Client: The target is a CBS domain protein from Gammaproteobacteria: MLHDIRVDHYMAKQPVVLTPDMSIDAAIKTLLQHRISGAPVVHDGLLVGIFSEADCLSDMLQSGYYEMSSGLVRDVMSAGADTIHPSQSILDAAELFKQRGRRRLPVVDDLGVVVGQISRRDVLRALDDLAHKTSPKQNSPATH

The starting minibinder has 63 residues: MTDEQRRKHRERIALARQNWAALDAIEALGDPELTRRAYIEGAEYMARVNRALGKPSYNDWRR

Computed backbone of the complex, before any changes:
Amino acid sequence: MLHDIRVDHYMAKQPVVLTPDMSIDAAIKTLLQHRISGAPVVHDGLLVGIFSEADCLSDMLQSGYYEMSSGLVRDVMSAGADTIHPSQSILDAAELFKQRGRRRLPVVDDLGVVVGQISRRDVLRALDDLAHKTSPKQNSPATH
Amino acid sequence: MTDEQRRKHRERIALARQNWAALDAIEALGDPELTRRAYIEGAEYMARVNRALGKPSYNDWRR
């Protein structure tokens, strides 16, 4: 049952993304405007890293405050992000969230292209839908 | 924050900049398949650099 539910059926298909050549200042503004703490960094569709409030604060503290905003996202972003494939199951996503302590994962295909983002909330929505699939229509505009 | 942590952070930034300069040069050659492979390999390289220099792999963020 859970292993039959695909990630691409519940993922957000248009996540907020950053680019590696954005200034750190512009990236911070983007995170604040969308009220998010981090985003995938994407170049020509390819996942190249993750930039978060944690990366920004770490750079500020380790570089000294005076030098914080002189660079680009690609200079300070986190590389080696955990990802999931769009054809993997919601069960696979839940296991990764549990094992790795993640709250969301970029969804990346075999070519390294970002096709979406899945969150713990998306997994919960899928579980709720599965629990009610035999019930009369109970449509809820539950989203992200 | 120790002086060693600050030194490692500066080293990571320097290596990231060198890596991206190489990737930009490869992209300028105009071969999309070579460019795609280079970006993937460059990200893998930086993941290894970050582990060696003690930067946490950090993709847990709150909405």

What is the site like?

Consultant: It mixes nonpolar target residues, including Leu46, Val48 and Ile50, with charged ones such as Asp55, Arg74 and Asp75. Every structure and outcome here is a computational prediction, with no assay behind it.

Client: The first round puts phenylalanine in place of binder Met1, which rests on target Leu61 and Gln62, and aspartate in place of Asn50, which grazes target Met77 and Ala79. Might this bind more poorly?

Consultant: No; it should bind better, and becomes the parent sequence for subsequent replacements. Phe1 keeps the same partners, perhaps covering them better with its ring, while Asp50 grazes Ala79. Neither earns the credit alone.

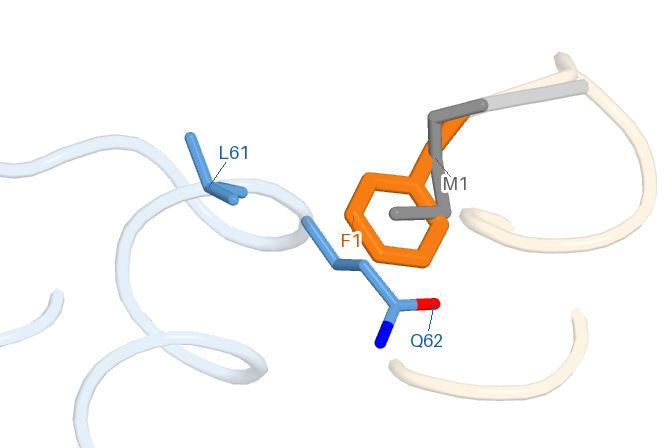
Phenylalanine (orange) in place of Met1 (gray), with target Leu61 and Gln62 (blue). Throughout, dashed lines are the polar contacts of just the one model drawn; the text goes by what most predictions agree on, which may be fewer bonds.

Client: Binder Arg6 touches target Gln62, Asp24 pairs with target Arg74, and Arg36 lies against target Leu46. Would proline in place of Arg6, with glutamate at both other positions, make a weaker binder?

Consultant: Yes, a weaker one is predicted. Glu24 keeps the salt bridge, but the other contacts fade and binder Phe1 loses its partners. Proline may disturb the first helix.

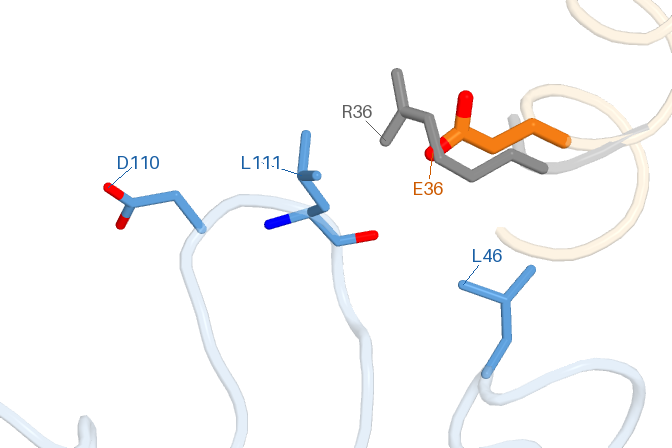
Glutamate in place of Arg36, with target Leu46 and Leu111.

Client: Binder Tyr58 contacts target Ala54, Asp55 and Ser58; Asn59 contacts target Ile50 and Arg102; Arg63 has no steady partner. What would you anticipate with asparagine, tryptophan and serine in their respective places?

Consultant: Essentially no predicted change, so the parent stays. Asn58 and Ser63 only brush the target and Trp59 finds no lasting partner, suggesting the old contacts are dispensable.

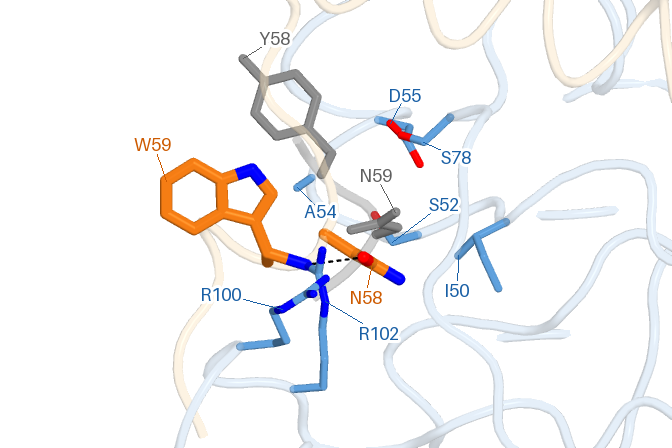
Asparagine and tryptophan in place of Tyr58 and Asn59, with target Ile50 and Arg102.

Client: Binder Arg12 hydrogen-bonds to the target backbone at Asp75 and Met77, and Arg36 meets target Leu46. Tyr39 hydrogen-bonds to target His43 and covers Leu46 and Val48. Better or worse with histidine, methionine and tryptophan, respectively?

Consultant: Worse, by prediction. His12 loses the backbone bonds and Met36 barely reaches Leu46. Trp39 keeps His43 and contacts target Pro20 and Val48, which binder Trp20 loses, so the rings may compete.

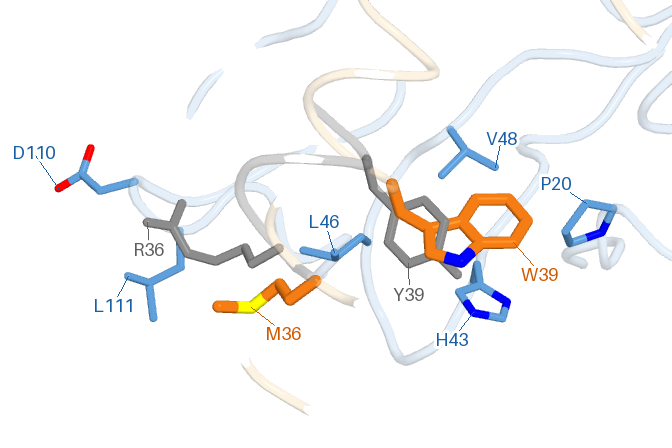
Tryptophan and methionine in place of Tyr39 and Arg36, with target Pro20, His43 and Leu46.

Client: Binder Glu27 hydrogen-bonds to target His43, Ala47 meets target Ala79, and Asn59 contacts target Ile50 and Arg102. Might leucine, methionine and histidine in their respective places bind more poorly?

Consultant: Yes, far poorer binding is expected. No reliable bound arrangement emerges, so contacts cannot explain why.

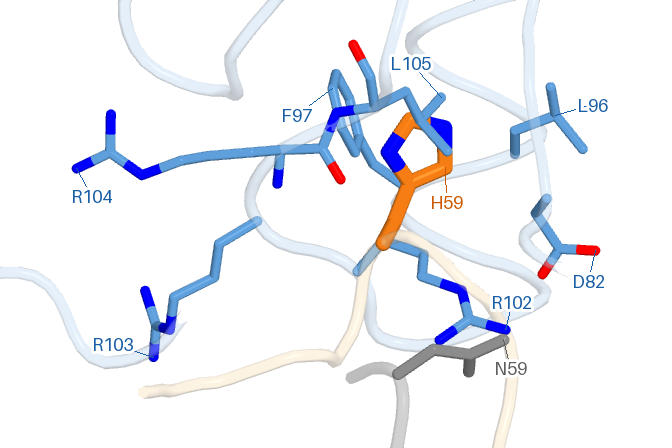
Histidine in place of Asn59, overlaid on the parent's pose, with target Phe97 and Arg102.

Client: Take isoleucine in place of Tyr39, aspartate in place of Tyr58 and glutamine in place of Asn59. The originals contact the target around His43, Asp55 and Arg102, respectively. Is this a weaker binder?

Consultant: Not weaker; predicted to be far stronger, in fact, and it becomes the parent sequence. Ile39 lies against target His43, Asp44 and Leu46, Asp58 grazes target Ile50 and Ser52, and Gln59 rests on Arg102. Binder Trp20 also gains His43. The smaller isoleucine may let the helices settle better, though its contribution is not isolated.

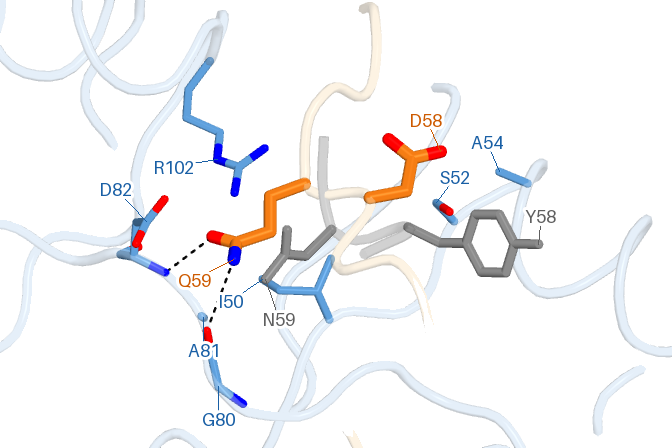
Glutamine and aspartate in place of Asn59 and Tyr58, with target Ile50, Ser52 and Arg102.

Client: Binder Arg17 pairs with target Asp75. Trp20 sits among target Pro20, His43, Val48, Arg74 and Met77, and Ala43 skims the target near Val48. What would you anticipate from serine, glutamine and phenylalanine, respectively?

Consultant: A large predicted decline, with no trustworthy pose. Losing a salt bridge and a broad ring could be responsible, as could crowding by phenylalanine.

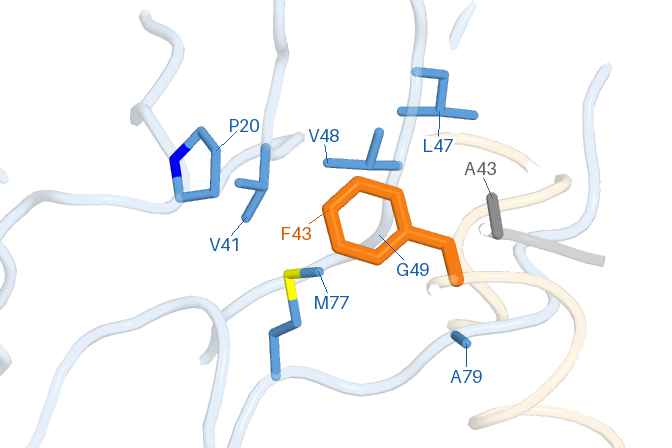
Phenylalanine in place of Ala43, overlaid on the parent's pose, with target Leu47, Val48 and Ala79.

Client: Binder Ile13 touches target Val76, Asp24 pairs with target Arg74, and Glu27 bonds to target His43 beside Asp44. Better or worse with tyrosine, glutamate and lysine, respectively?

Consultant: Far worse, as modelled, although Lys27 gains a salt bridge to Asp44 and Tyr13 contacts target Asp75 and Val76. Glu24 loses Arg74, and binder His9 loses its bond to target Ser63. Glu24 keeps its bridge in the second round, so the combination may be at fault.

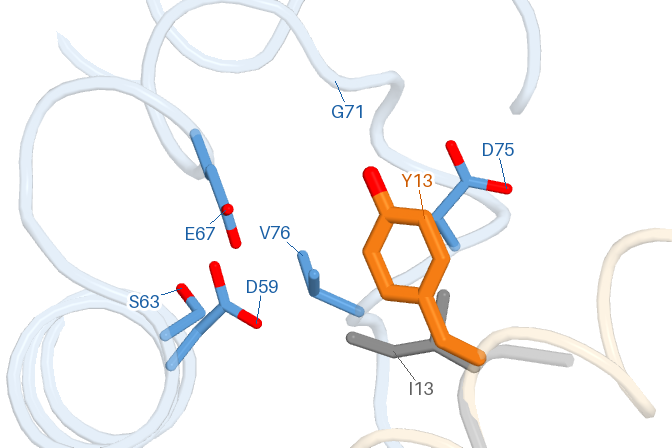
Tyrosine in place of Ile13, with target Asp75 and Val76.

Client: Binder Arg6 touches target Gln62, and Ala47 target Ala79. Lys55 forms a salt bridge with target Asp55 and contacts Val76 and Ser78. Might isoleucine, methionine and glutamate in their respective places bind more poorly?

Consultant: Yes, poorer binding is expected. Ile6 and Met47 retain those partners, but Glu55 disengages, plausibly repelled by the target's aspartate.

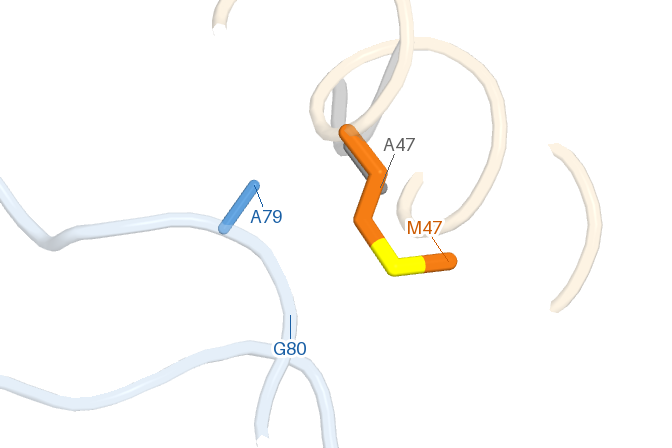
Methionine in place of Ala47, with target Ala79 and Gly80.

Client: Binder Phe1 covers target Leu61 and Gln62, Arg36 meets target Leu46, and Asp50 now hydrogen-bonds to target Ala79's backbone. Would asparagine, phenylalanine and glutamine, respectively, make a weaker binder?

Consultant: Yes, much weaker in the prediction. Without a dependable pose, losing the nonpolar contact at Phe1 is only a possible cause.

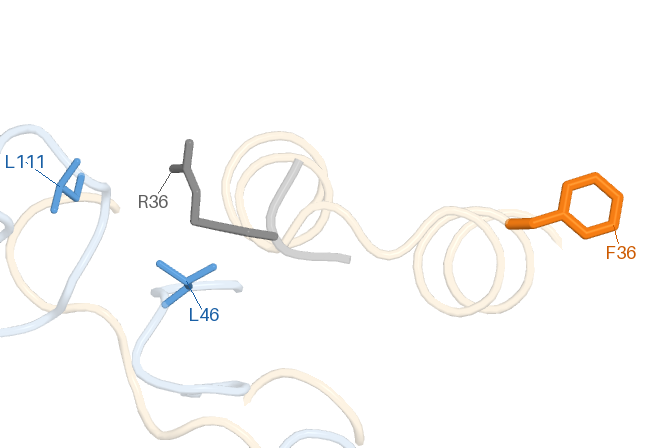
Phenylalanine in place of Arg36, overlaid on the parent's pose, with target Leu46 and Leu111.

Client: What would you anticipate from lysine in place of both Arg12, bonded to the backbone of target Asp75 and Met77, and Gln59, resting on target Arg102?

Consultant: Essentially no change is expected, and the parent stays. Lys12 keeps the Met77 bond and lies along target Asp75 and Val76, apparently an adequate substitute. Lys59 merely brushes target Arg100.

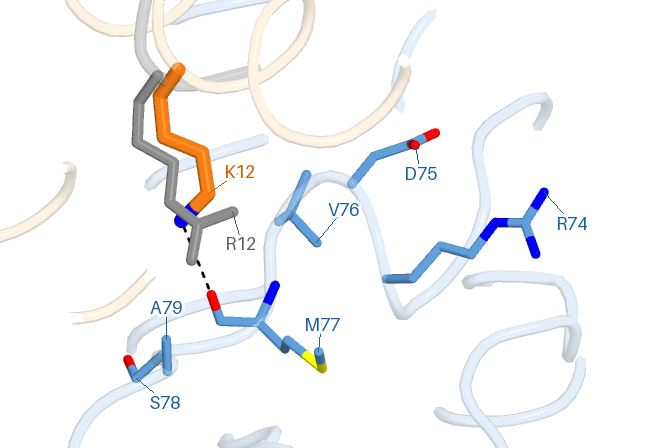
Lysine in place of Arg12, with target Asp75, Val76 and Met77.

Client: Binder Ile39 contacts target His43, Asp44 and Leu46; Asp58 grazes target Ile50 and Ser52; Trp61 covers target Ile50, Arg104 and Pro106. Better or worse with tyrosine, serine and aspartate, respectively?

Consultant: Worse, the prediction says. Ser58 gains hydrogen bonds, but Asp61 loses the ring's packing. Tyr39 regains its His43 bond while binder Trp20 loses that neighbor. Lost packing may outweigh added polar contacts.

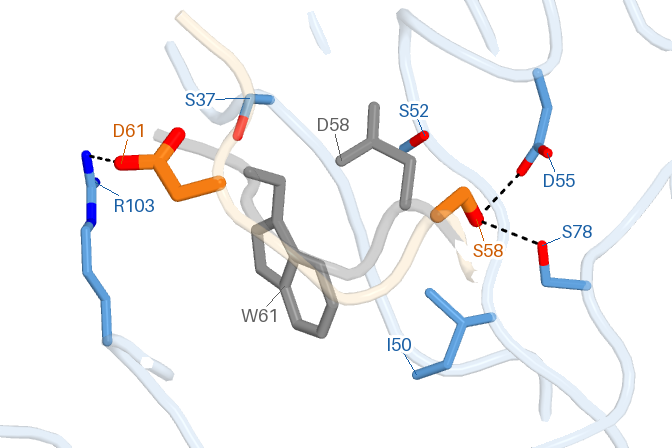
Aspartate and serine in place of Trp61 and Asp58, with the parent overlaid on the new pose near target Ile50 and Ser52.

Client: Binder Phe1 covers target Leu61 and Gln62, His9 hydrogen-bonds to target Asp59 and Ser63, and Arg63 lacks a steady partner. Might arginine in place of His9, with glutamine at both other positions, bind more poorly?

Consultant: No; predicted binding is similar, so the parent stays. Both glutamines make only glancing contact. Arg9 forms a salt bridge with Asp59, possibly offsetting the lost phenylalanine.

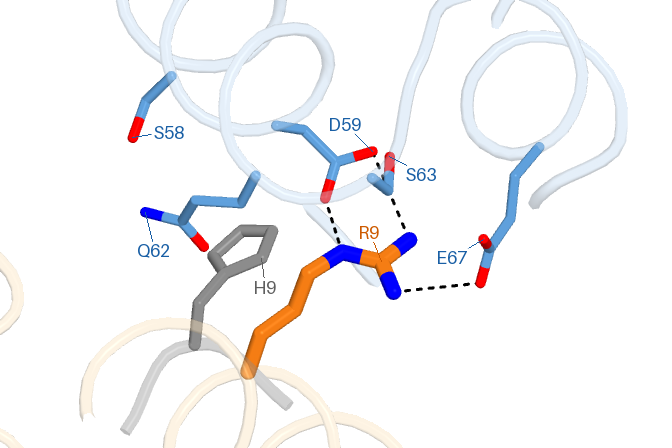
Arginine in place of His9, with target Asp59, Gln62 and Ser63.

Client: Consider lysine in place of Leu23, which skims target His43, and asparagine in place of Ile39, against target His43, Asp44 and Leu46. Is that a weaker binder?

Consultant: Yes, far weaker as computed. Lys23 has no stable partner and Asn39 keeps only Leu46. Polar side chains may undermine nonpolar packing here.

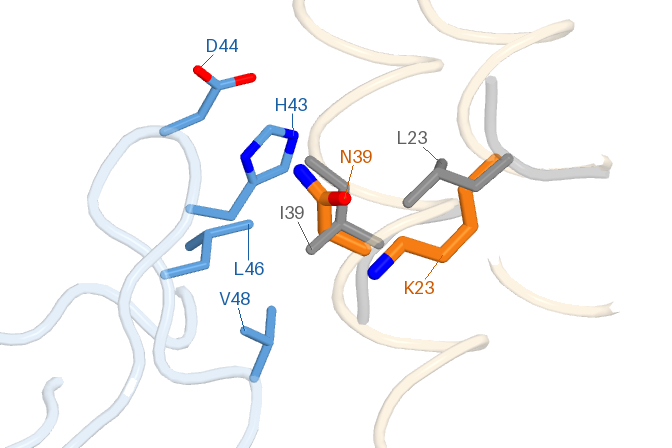
Asparagine and lysine in place of Ile39 and Leu23, with target His43 and Leu46.

Client: What would you anticipate from histidine in place of Arg6, against target Gln62, and arginine in place of Ile13, against target Val76?

Consultant: A predicted decline. His6 scarcely reaches Gln62. Arg13 trades Val76 for a salt bridge with target Asp59, while binder Arg17 loses its bridge to target Asp75. New charge pairs apparently fail to repay those losses.

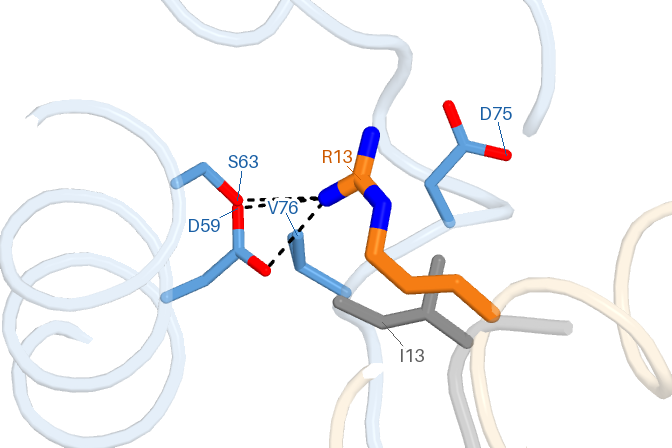
Arginine in place of Ile13, with target Asp59, Asp75 and Val76.

Client: Binder Arg6 meets target Gln62, Ile40 grazes target Leu46 and Leu111, and Arg62 grazes target Arg103. Better or worse with leucine, methionine and tryptophan, respectively?

Consultant: Worse is the expectation. Leu6 keeps Gln62, Met40 settles against Leu46, and Trp62 brushes target Ser37 and Gly38. These contacts do not explain the decline.

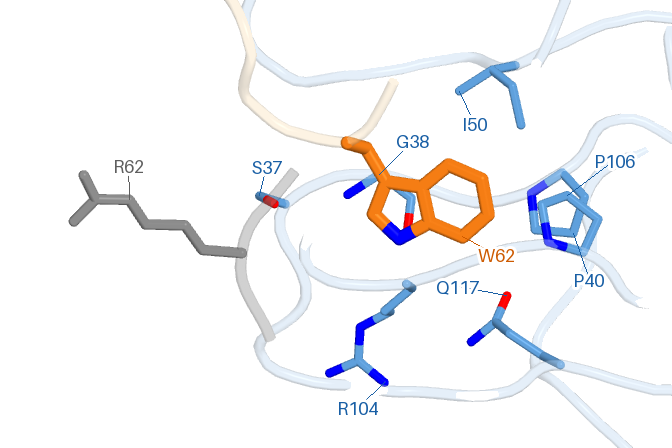
Tryptophan in place of Arg62, with the parent overlaid on the new pose near target Ser37 and Gly38.

Client: Take tyrosine in place of Trp20, on the target patch around Val48; glycine in place of Arg36, on target Leu46; and arginine in place of Lys55, paired with target Asp55. Might this bind more poorly?

Consultant: Yes, far poorer binding is expected, with no credible pose. Tyrosine may underfill the patch, or glycine may loosen the second helix.

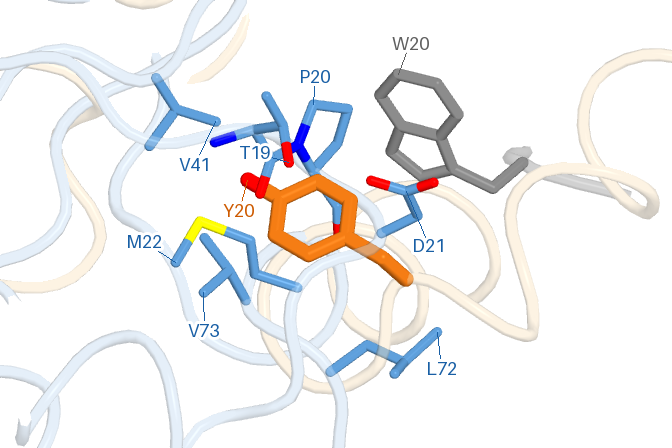
Tyrosine in place of Trp20, overlaid on the parent's pose, with target Pro20 and Val41.

Client: Would threonine in place of His9, bonded to target Asp59 and Ser63, and methionine in place of Leu23, skimming target His43, make a weaker binder?

Consultant: Yes, weaker by prediction. Thr9 bonds to target Gln62 instead, perhaps too short for the old partners, and Met23 makes no lasting contact.

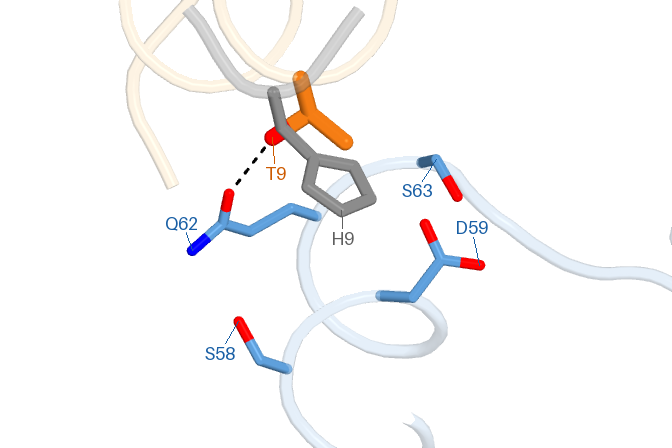
Threonine in place of His9, with target Asp59, Gln62 and Ser63.

Client: Which design comes out best?

Consultant: The sixth round's, predicted to bind far better than the start. It carries the replacements Phe1, Ile39, Asp50, Asp58 and Gln59: FTDEQRRKHRERIALARQNWAALDAIEALGDPELTRRAIIEGAEYMARVDRALGKPSDQDWRR

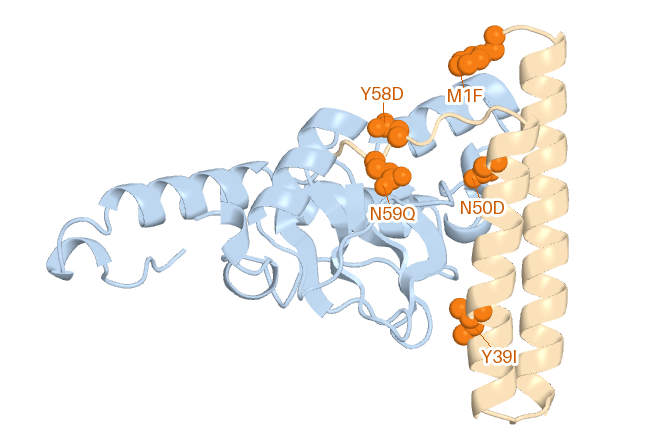
The final complex, with the target pale blue, the binder pale orange and side chains differing from the start as orange spheres.

Client: What does this target want from a binder?

Consultant: Since replacements come in groups, individual roles are inferred. The predictions favor large aromatic rings at binder positions 20 and 61, over the target patches around Val48 and Ile50, and compact nonpolar side chains at 13 and 39. Around these, they favor matched charges: binder Arg17, Asp24 and Lys55 opposite target Asp75, Arg74 and Asp55. They also favor polar side chains with reach, histidine or arginine at binder position 9 and arginine or lysine at 12.

Binder positions 58, 59 and 63 look more tolerant. The predictions argue against proline or glycine within the helices, acids at 55 or 61, polar replacements at 23 and 39 together, and giving up established packing for a new salt bridge.